User: The target is flavodoxin: MLSSFSSSWAAGSKGNNMLILYFSHSGNTRKIAEQIRERMGGDMIELKTVTPYPKDYDAVVDQAQQEQQNNARPQIATEIPNLEKYDIIFLGFPSWWGTIPMPFFTLLEKYDIGDKTLIPFCTHEGSRFGRSEQDLKRLCPRARMLEGFEVRGSRAGGAQRNVDAWLHKIGLLTE

The starting binder is: SNREMFEEIQRMVKIAESLHEGEEEPTEDIREKVRKYEEIKKLGVFDEEALKKLRRKFYQFLFD

Predicted starting complex, target first:
């Protein structure tokens, strides 16, 4: 019993049932998504909005704040084909005003992830997860949330050892 | 205006404090930023360059 359970979802799997779903504006969060995929495999899907956020820093900061204050649902261009095949979703985001970017509200209201395992990962520059775990629990009340990974975006490129340790800690990597 | 910028920083301090409410100890990063805010508030001198610098640091803290 224990051996079959351990081998069915342990680090040796190809990640057939895993989705790495992330939003990245500056590229920091994408780097962590790639590091997770390097160890776990799985499908990788980037959440994209119909209208891209501006590249100007002050403009994107202001737009994100306005979206939160107005409880906006920015239109998303991303689709998740075959959602039912995934048992585990790594959900990655930059910290925007202390929580997840509003496009994730659009996405998670469109796609019901049910009782799947939800594993957040977040890039930030000091705010850590903030209110993001609370917001995700509200959006996905039946999901089984595991311990997430947070790292400073400025350190994301060199985070592979920390990602490995985290994946090991949550029981997904057995090396 | 400098007053509007100070008020924006004040709102960001409130957000940052709410993220750490009930935490055992805030990080060095948030402590330094809040301390600089308190110095400006106490002195009441709204220097534009000091406010722009502090606002940028709070943006970076709250927005990756």
């Amino acid at each position: 019993m224990l051996s079959s359970f351990s081998s069915s979802w342990a680090a040796g799997s190809k990640g057939n049932n895993m989705l790495i779903l992330y939003f990245s504006h500056s590229g920091n969060t994408r780097k962590i998504a790639e590091q997770i995929r390097e160890r776990m495999g799985g499908d990788m899907i980037e959440l994209k909005t119909v209208t891209p956020y501006p590249k100007d820093y002050d403009a994107v900061v202001d737009q994100a704040q306005q979206e939160q204050q107005n409880n906006a649902r920015p239109q998303i261009a991303t689709e998740i084909p075959n959602l039912e095949k995934y048992d585990i979703i790594f959900l990655g985001f930059p910290s925007w005003w202390g929580t997840i970017p509003m496009p994730f509200f659009t996405l998670l209201e469109k796609y019901d992830i049910g009782d799947k395992t939800l594993i957040p990962f977040c890039t930030h520059e000091g705010s850590r997860f903030g209110r993001s775990e609370q917001d995700l629990k509200r959006l996905c009340p039946r999901a089984r949330m595991l311990e997430g990974f947070e790292v400073r975006g400025s350190r994301a490129g060199g985070a592979q050892r920390n990602v490995d340790a985290w994946l090991h800690k949550i029981g997904l990597l057995t090396e | 205006s400098n007053r509007e910028m100070f008020e924006e920083i004040q709102r960001m301090v409130k957000i940052a404090e709410s993220l750490h409410e009930g935490e055992e100890e805030p990080t060095e990063d948030i402590r330094e930023k809040v301390r600089k805010y308190e110095e400006i508030k106490k002195l009441g001198v709204f220097d534009e360059e000091a406010l722009k610098k502090l606002r940028r640091k709070f943006y970076q803290f709250l927005f990756d």

Structures and binding outcomes here are all computed, not measured.

Binder Phe63 touches target Tyr57, Val60, Val61, Ala64, Trp96 and Trp97. Does Phe63Tyr give a tighter or looser binder?

Advisor: Much looser, by prediction, with no reliable placement on the target. The added hydroxyl probably suits this largely nonpolar pocket poorly. The start remains the best design so far.

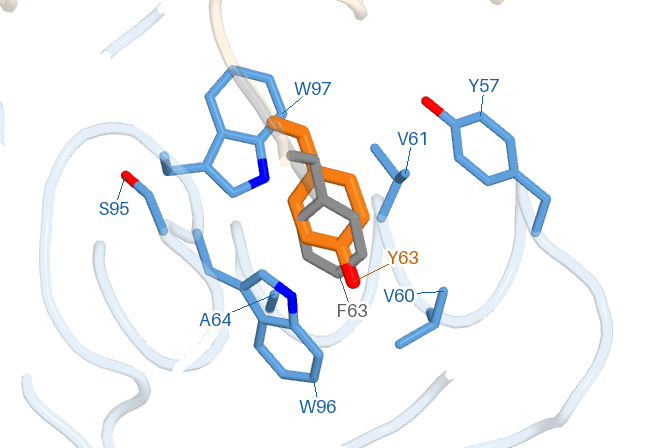
Phe63Tyr is shown with the old side chain gray, the new one orange, and target residues including Tyr57, Trp96 and Trp97 blue. In every panel, a dashed line is a polar contact in that particular model; the text counts only contacts that most of the models share.

User: Binder Ile15 rests on target Trp97, while binder Val45 has no consistent contact. True or false: Ile15Leu+Val45Ile weakens binding.

Advisor: True, predicted binding is far weaker and the pose uncertain. Leucine's different branching may fit the tryptophan badly, but neither edit is isolated.

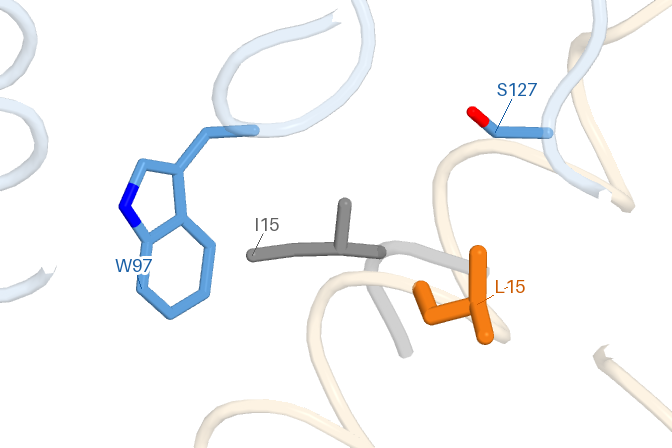
Ile15Leu is overlaid on the earlier pose beside target Trp97 and Ser127.

User: Binder Tyr59 touches target Tyr57, Val61 and Trp97, as does binder Phe63. What happens to affinity with Tyr59Arg+Phe63Val?

Advisor: Predicted affinity falls, and no dependable pose emerges. Removing both rings may cost packing, though their shares are unclear.

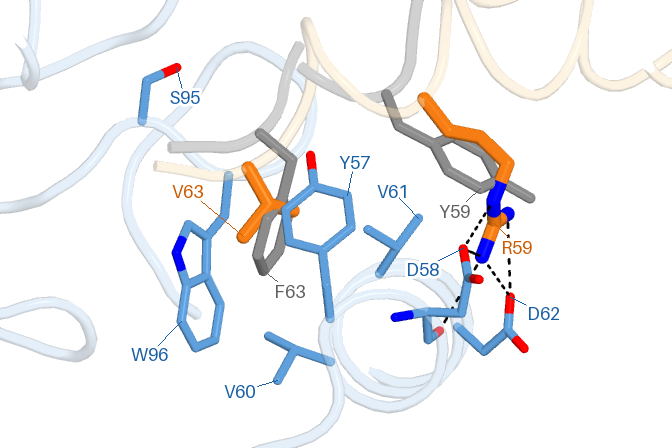
Tyr59Arg+Phe63Val appears with target Tyr57, Asp58, Val61 and Trp96.

User: Binder His20, in the first helix, makes no stable contact. Is His20Phe tolerated without loss of affinity?

Advisor: Yes, and predicted affinity even improves, making this the best design so far. The phenylalanine only grazes target Gly126, while binder Glu24 gains a salt bridge to target Arg128, so the benefit may be indirect.

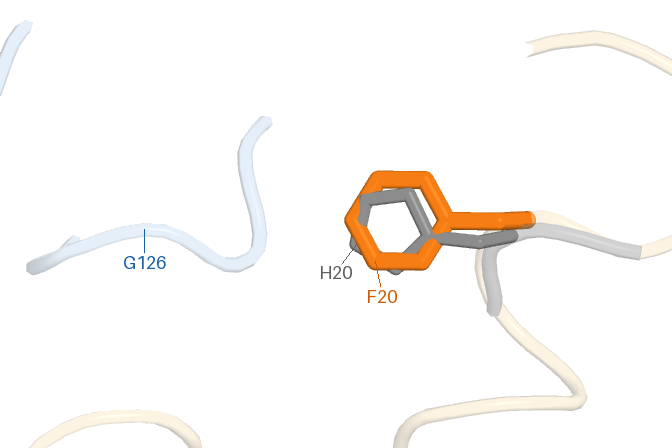
His20Phe is shown beside target Gly126.

User: Binder Gln60, in the third helix, brushes target Tyr57 and Glu125. Would you estimate that Gln60Arg strengthens, weakens or preserves binding?

Advisor: Preserves it, by this prediction. Arginine brushes the same residues without forming a salt bridge, which may explain the tie. The edit is not kept.

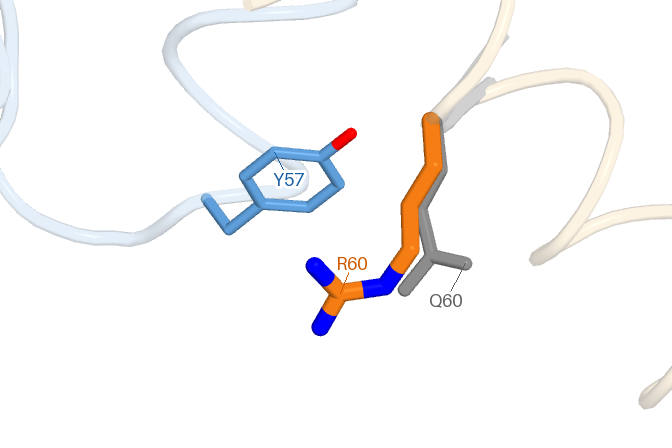
Gln60Arg is shown beside target Tyr57.

User: Binder Leu19 lies against target Gly98 and Gly130, binder Arg56 touches target Tyr57 and pairs with Asp58, and binder Phe63 fills the nonpolar pocket. Is Leu19Thr+Arg56Val+Phe63Ile tighter or looser?

Advisor: Far looser in the prediction, with no trustworthy pose. Reduced packing and a missing salt bridge could both contribute.

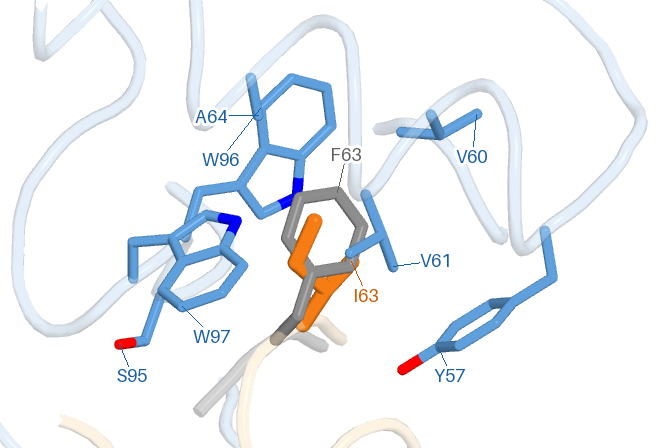
Phe63Ile appears among target Tyr57, Val61, Trp96 and Trp97.

User: Binder Met12 and Phe63 both touch target Trp97, and binder Gln60 grazes target Tyr57 and Glu125. True or false: Met12Gln+Gln60Arg+Phe63Val weakens binding.

Advisor: True, computed binding is much weaker, and the placement is uncertain. Gln60Arg alone is neutral, so suspicion falls on the other edits.

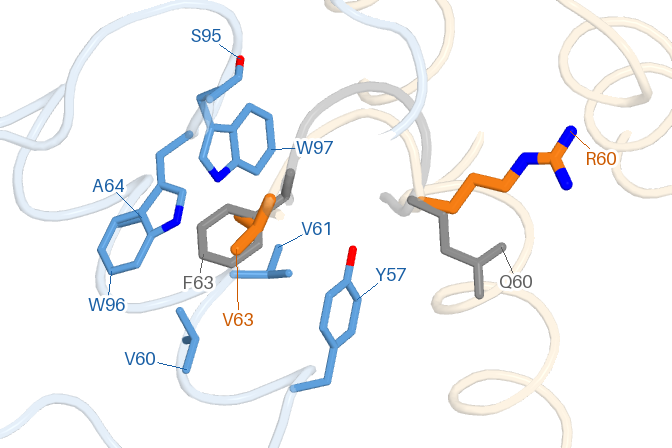
Gln60Arg+Phe63Val appears with target Tyr57, Val61, Trp96 and Trp97.

User: What happens with Met12Gln alone, where the binder's first helix meets target Trp97?

Advisor: Predicted affinity falls sharply, again without a reliable pose. A polar amide is probably a poor substitute for methionine against the indole ring. This edit could suffice to explain the previous design's loss.

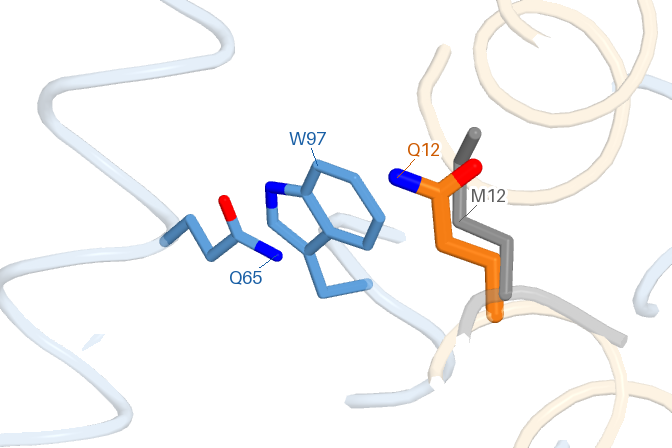
Met12Gln is shown with target Gln65 and Trp97.

User: Binder Lys33, in the second helix, has no lasting target contact. Is Lys33Leu tolerated?

Advisor: Yes, with predicted affinity about unchanged. Leucine does not engage the target either. Binder Leu19 and Leu62 lose their contacts with target Gly98, apparently at little cost. The edit is not kept.

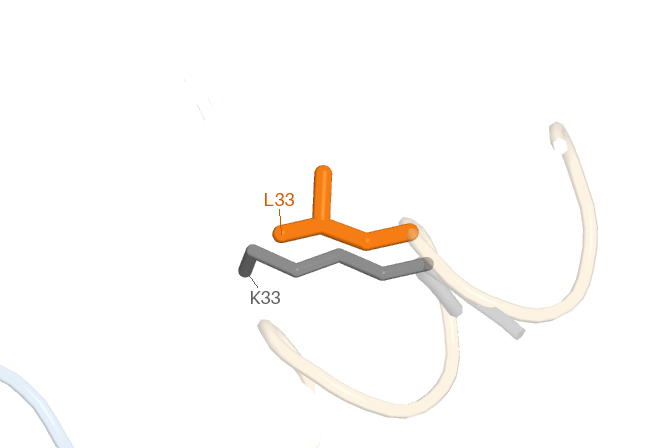
Lys33Leu is shown with no target residue close enough to draw.

User: Binder Thr27, in a loop, has no regular contact, while binder Tyr59 and Phe63 share target Tyr57, Val61 and Trp97. What is your estimate for Thr27Pro+Tyr59Lys+Phe63Val?

Advisor: It strengthens predicted binding, and all three edits join His20Phe in the best design so far. Binder Pro27 skims target Gly126 and Arg128, binder Lys59 forms a salt bridge with target Asp58, and binder Val63 nestles against target Tyr57, Val61, Trp96 and Trp97. Target Arg128 switches partners from binder Glu24 to Glu23. Valine evidently can serve in the pocket, but no single edit can take the credit.

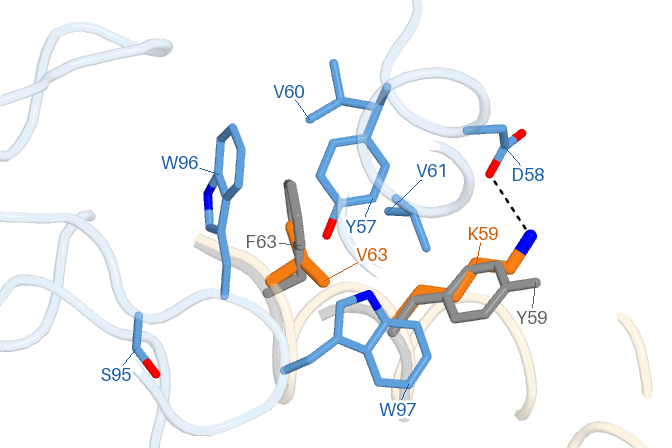
Tyr59Lys+Phe63Val appears with target Tyr57, Asp58, Val61 and Trp97.

User: With binder Val63 now in that pocket, is Val63Asn tighter or looser?

Advisor: Much looser, as modelled. Asparagine hydrogen bonds to target Trp97 but loses packing against Tyr57 and Trp96. The new bonds probably cannot repay the cost of burying a polar amide.

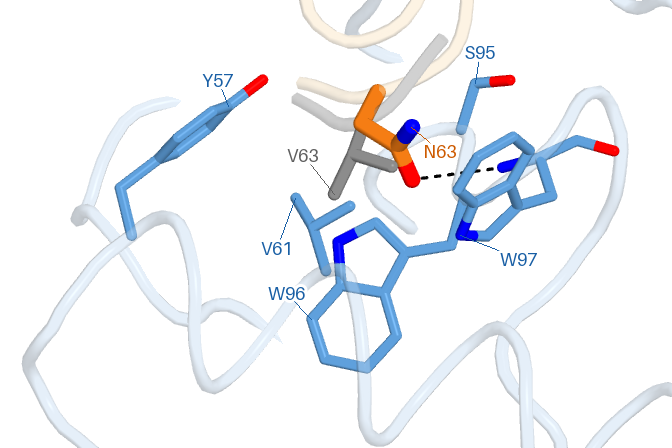
Val63Asn is shown among target Tyr57, Val61, Trp96 and Trp97.

User: Binder Leu62 leans on target Trp97, and their backbones share a hydrogen bond. True or false: Leu62Pro weakens binding.

Advisor: True, it is predicted to be far weaker, with no settled pose. Proline lacks a backbone amide hydrogen and may break that bond or distort the end of the helix.

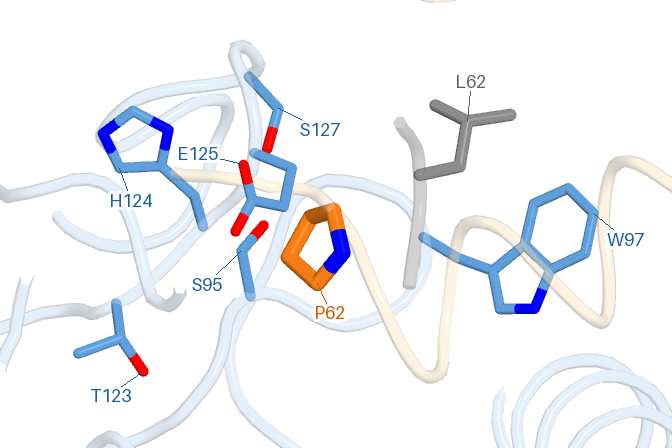
Leu62Pro is overlaid on the earlier pose near target Ser95, Trp97 and Ser127.

User: Binder Phe20 now rests on target Arg128. Binder Asp64 hydrogen bonds to target Asn28 and Thr123, and through its backbone to Ser95 and Trp96. What happens with Phe20Ser+Asp64Thr?

Advisor: Computed affinity drops steeply, and the binder cannot be placed reliably. Losing the ring, the carboxylate or both could be responsible.

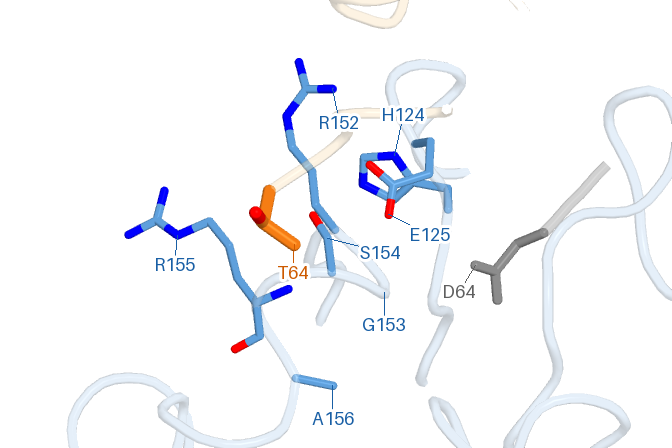
Asp64Thr is overlaid on the earlier pose near target His124, Glu125 and Arg152.

User: Binder Ile30 has no consistent contact, while binder Lys59 pairs with target Asp58 and touches Val61. Is Ile30Leu+Lys59Tyr tolerated?

Advisor: Yes, and predicted affinity improves, so this becomes the best design so far. The restored tyrosine trades the salt bridge for packing against target Tyr57, and binder Phe61 gains a backbone hydrogen bond to target Ser127. The ring may be worth more than the charge, although binder Leu30, still without a stable target contact, could help indirectly.

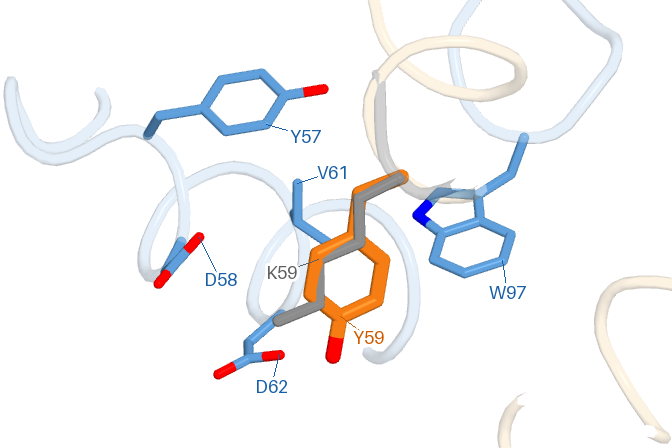
Lys59Tyr appears with target Tyr57, Asp58 and Val61.

User: Binder Phe20 covers target Ser127 and Arg128, and binder Phe61 covers target Gly126 and Ser127. Does Phe20Val+Phe61Ala strengthen, weaken or preserve binding?

Advisor: Weakens it greatly, by this prediction. The valine makes no lasting contact, and the alanine only skims target Glu125, Gly126 and Ser127. Small side chains probably cannot cover this loop as the rings do, though the two effects are not separated.

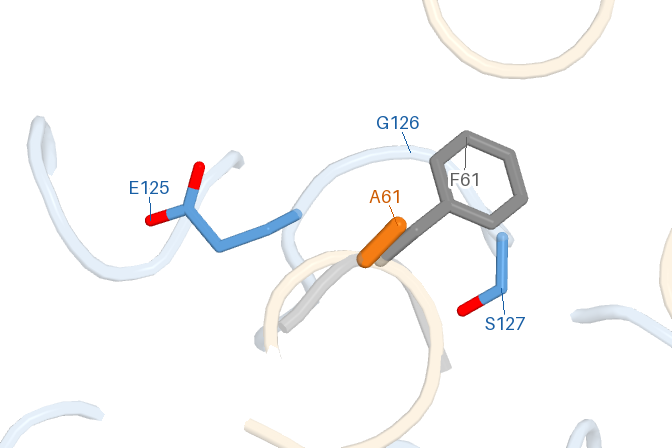
Phe61Ala is shown beside target Glu125, Gly126 and Ser127.

User: Binder Leu19 touches target Gly98 and Gly130, binder Arg56 pairs with target Asp58, and binder Asp64 bonds to target Asn28 and Thr123. Is Leu19Ser+Arg56His+Asp64Ser tighter or looser?

Advisor: Far looser, by prediction. Binder Ser19 merely grazes target Ser127 and Gly130, and binder His56 meets target Tyr57 without the salt bridge. Binder Ser64 keeps its backbone bonds but loses those to target Asn28 and Thr123. Any of these losses may matter.

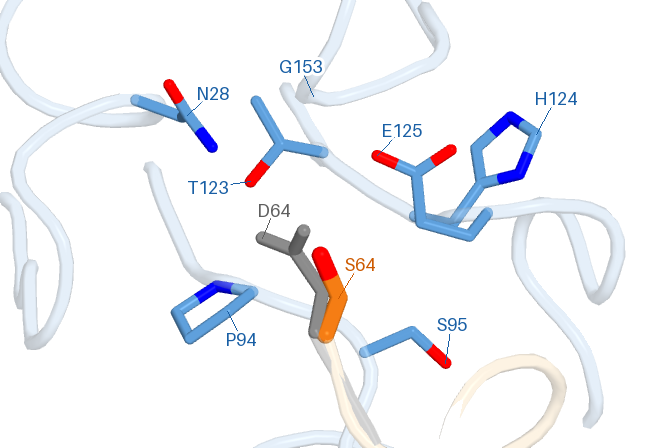
Asp64Ser appears with target Asn28, Ser95, Thr123 and His124.

User: Which design is best overall?

Advisor: The one carrying His20Phe+Thr27Pro+Ile30Leu+Phe63Val, which has a confidently modelled interface and is predicted to bind far better than the start: SNREMFEEIQRMVKIAESLFEGEEEPPEDLREKVRKYEEIKKLGVFDEEALKKLRRKFYQFLVD

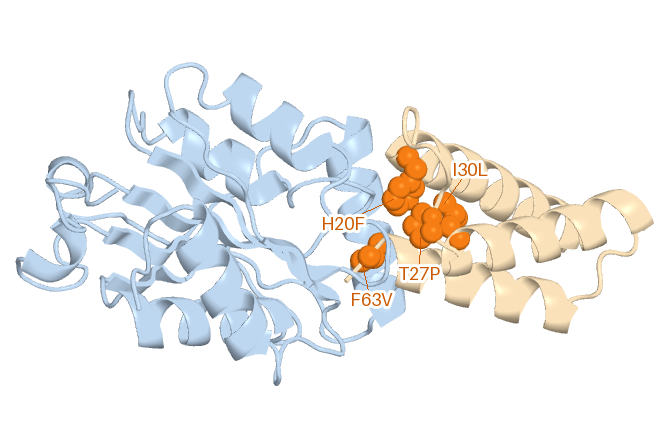
The whole final complex shows the target in pale blue, the binder in pale orange, and side chains that differ from the start as orange spheres.

User: What does this target want from a binder?

Advisor: The predictions favor nonpolar side chains around target Trp97, supplied by binder Met12, Ile15 and Leu62, with valine or phenylalanine at binder position 63. They also favor rings, with binder Tyr59 against target Tyr57 and Val61, and binder Phe20 and Phe61 over the target's Gly126 to Arg128 loop. Binder Leu19 covers the nearby target glycines.

For polar contacts, the favored design keeps binder Asp64 hydrogen bonded to target Asn28 and Thr123, and pairs binder Glu23, Asp29 and Arg56 with target Arg128, Arg152 and Asp58, respectively, though their individual worth is not isolated.

The predictions argue most clearly against polar groups at binder positions 12 and 63 and proline at 62. Combined edits also caution against shrinking binder residues 19, 20 and 61 or replacing Asp64.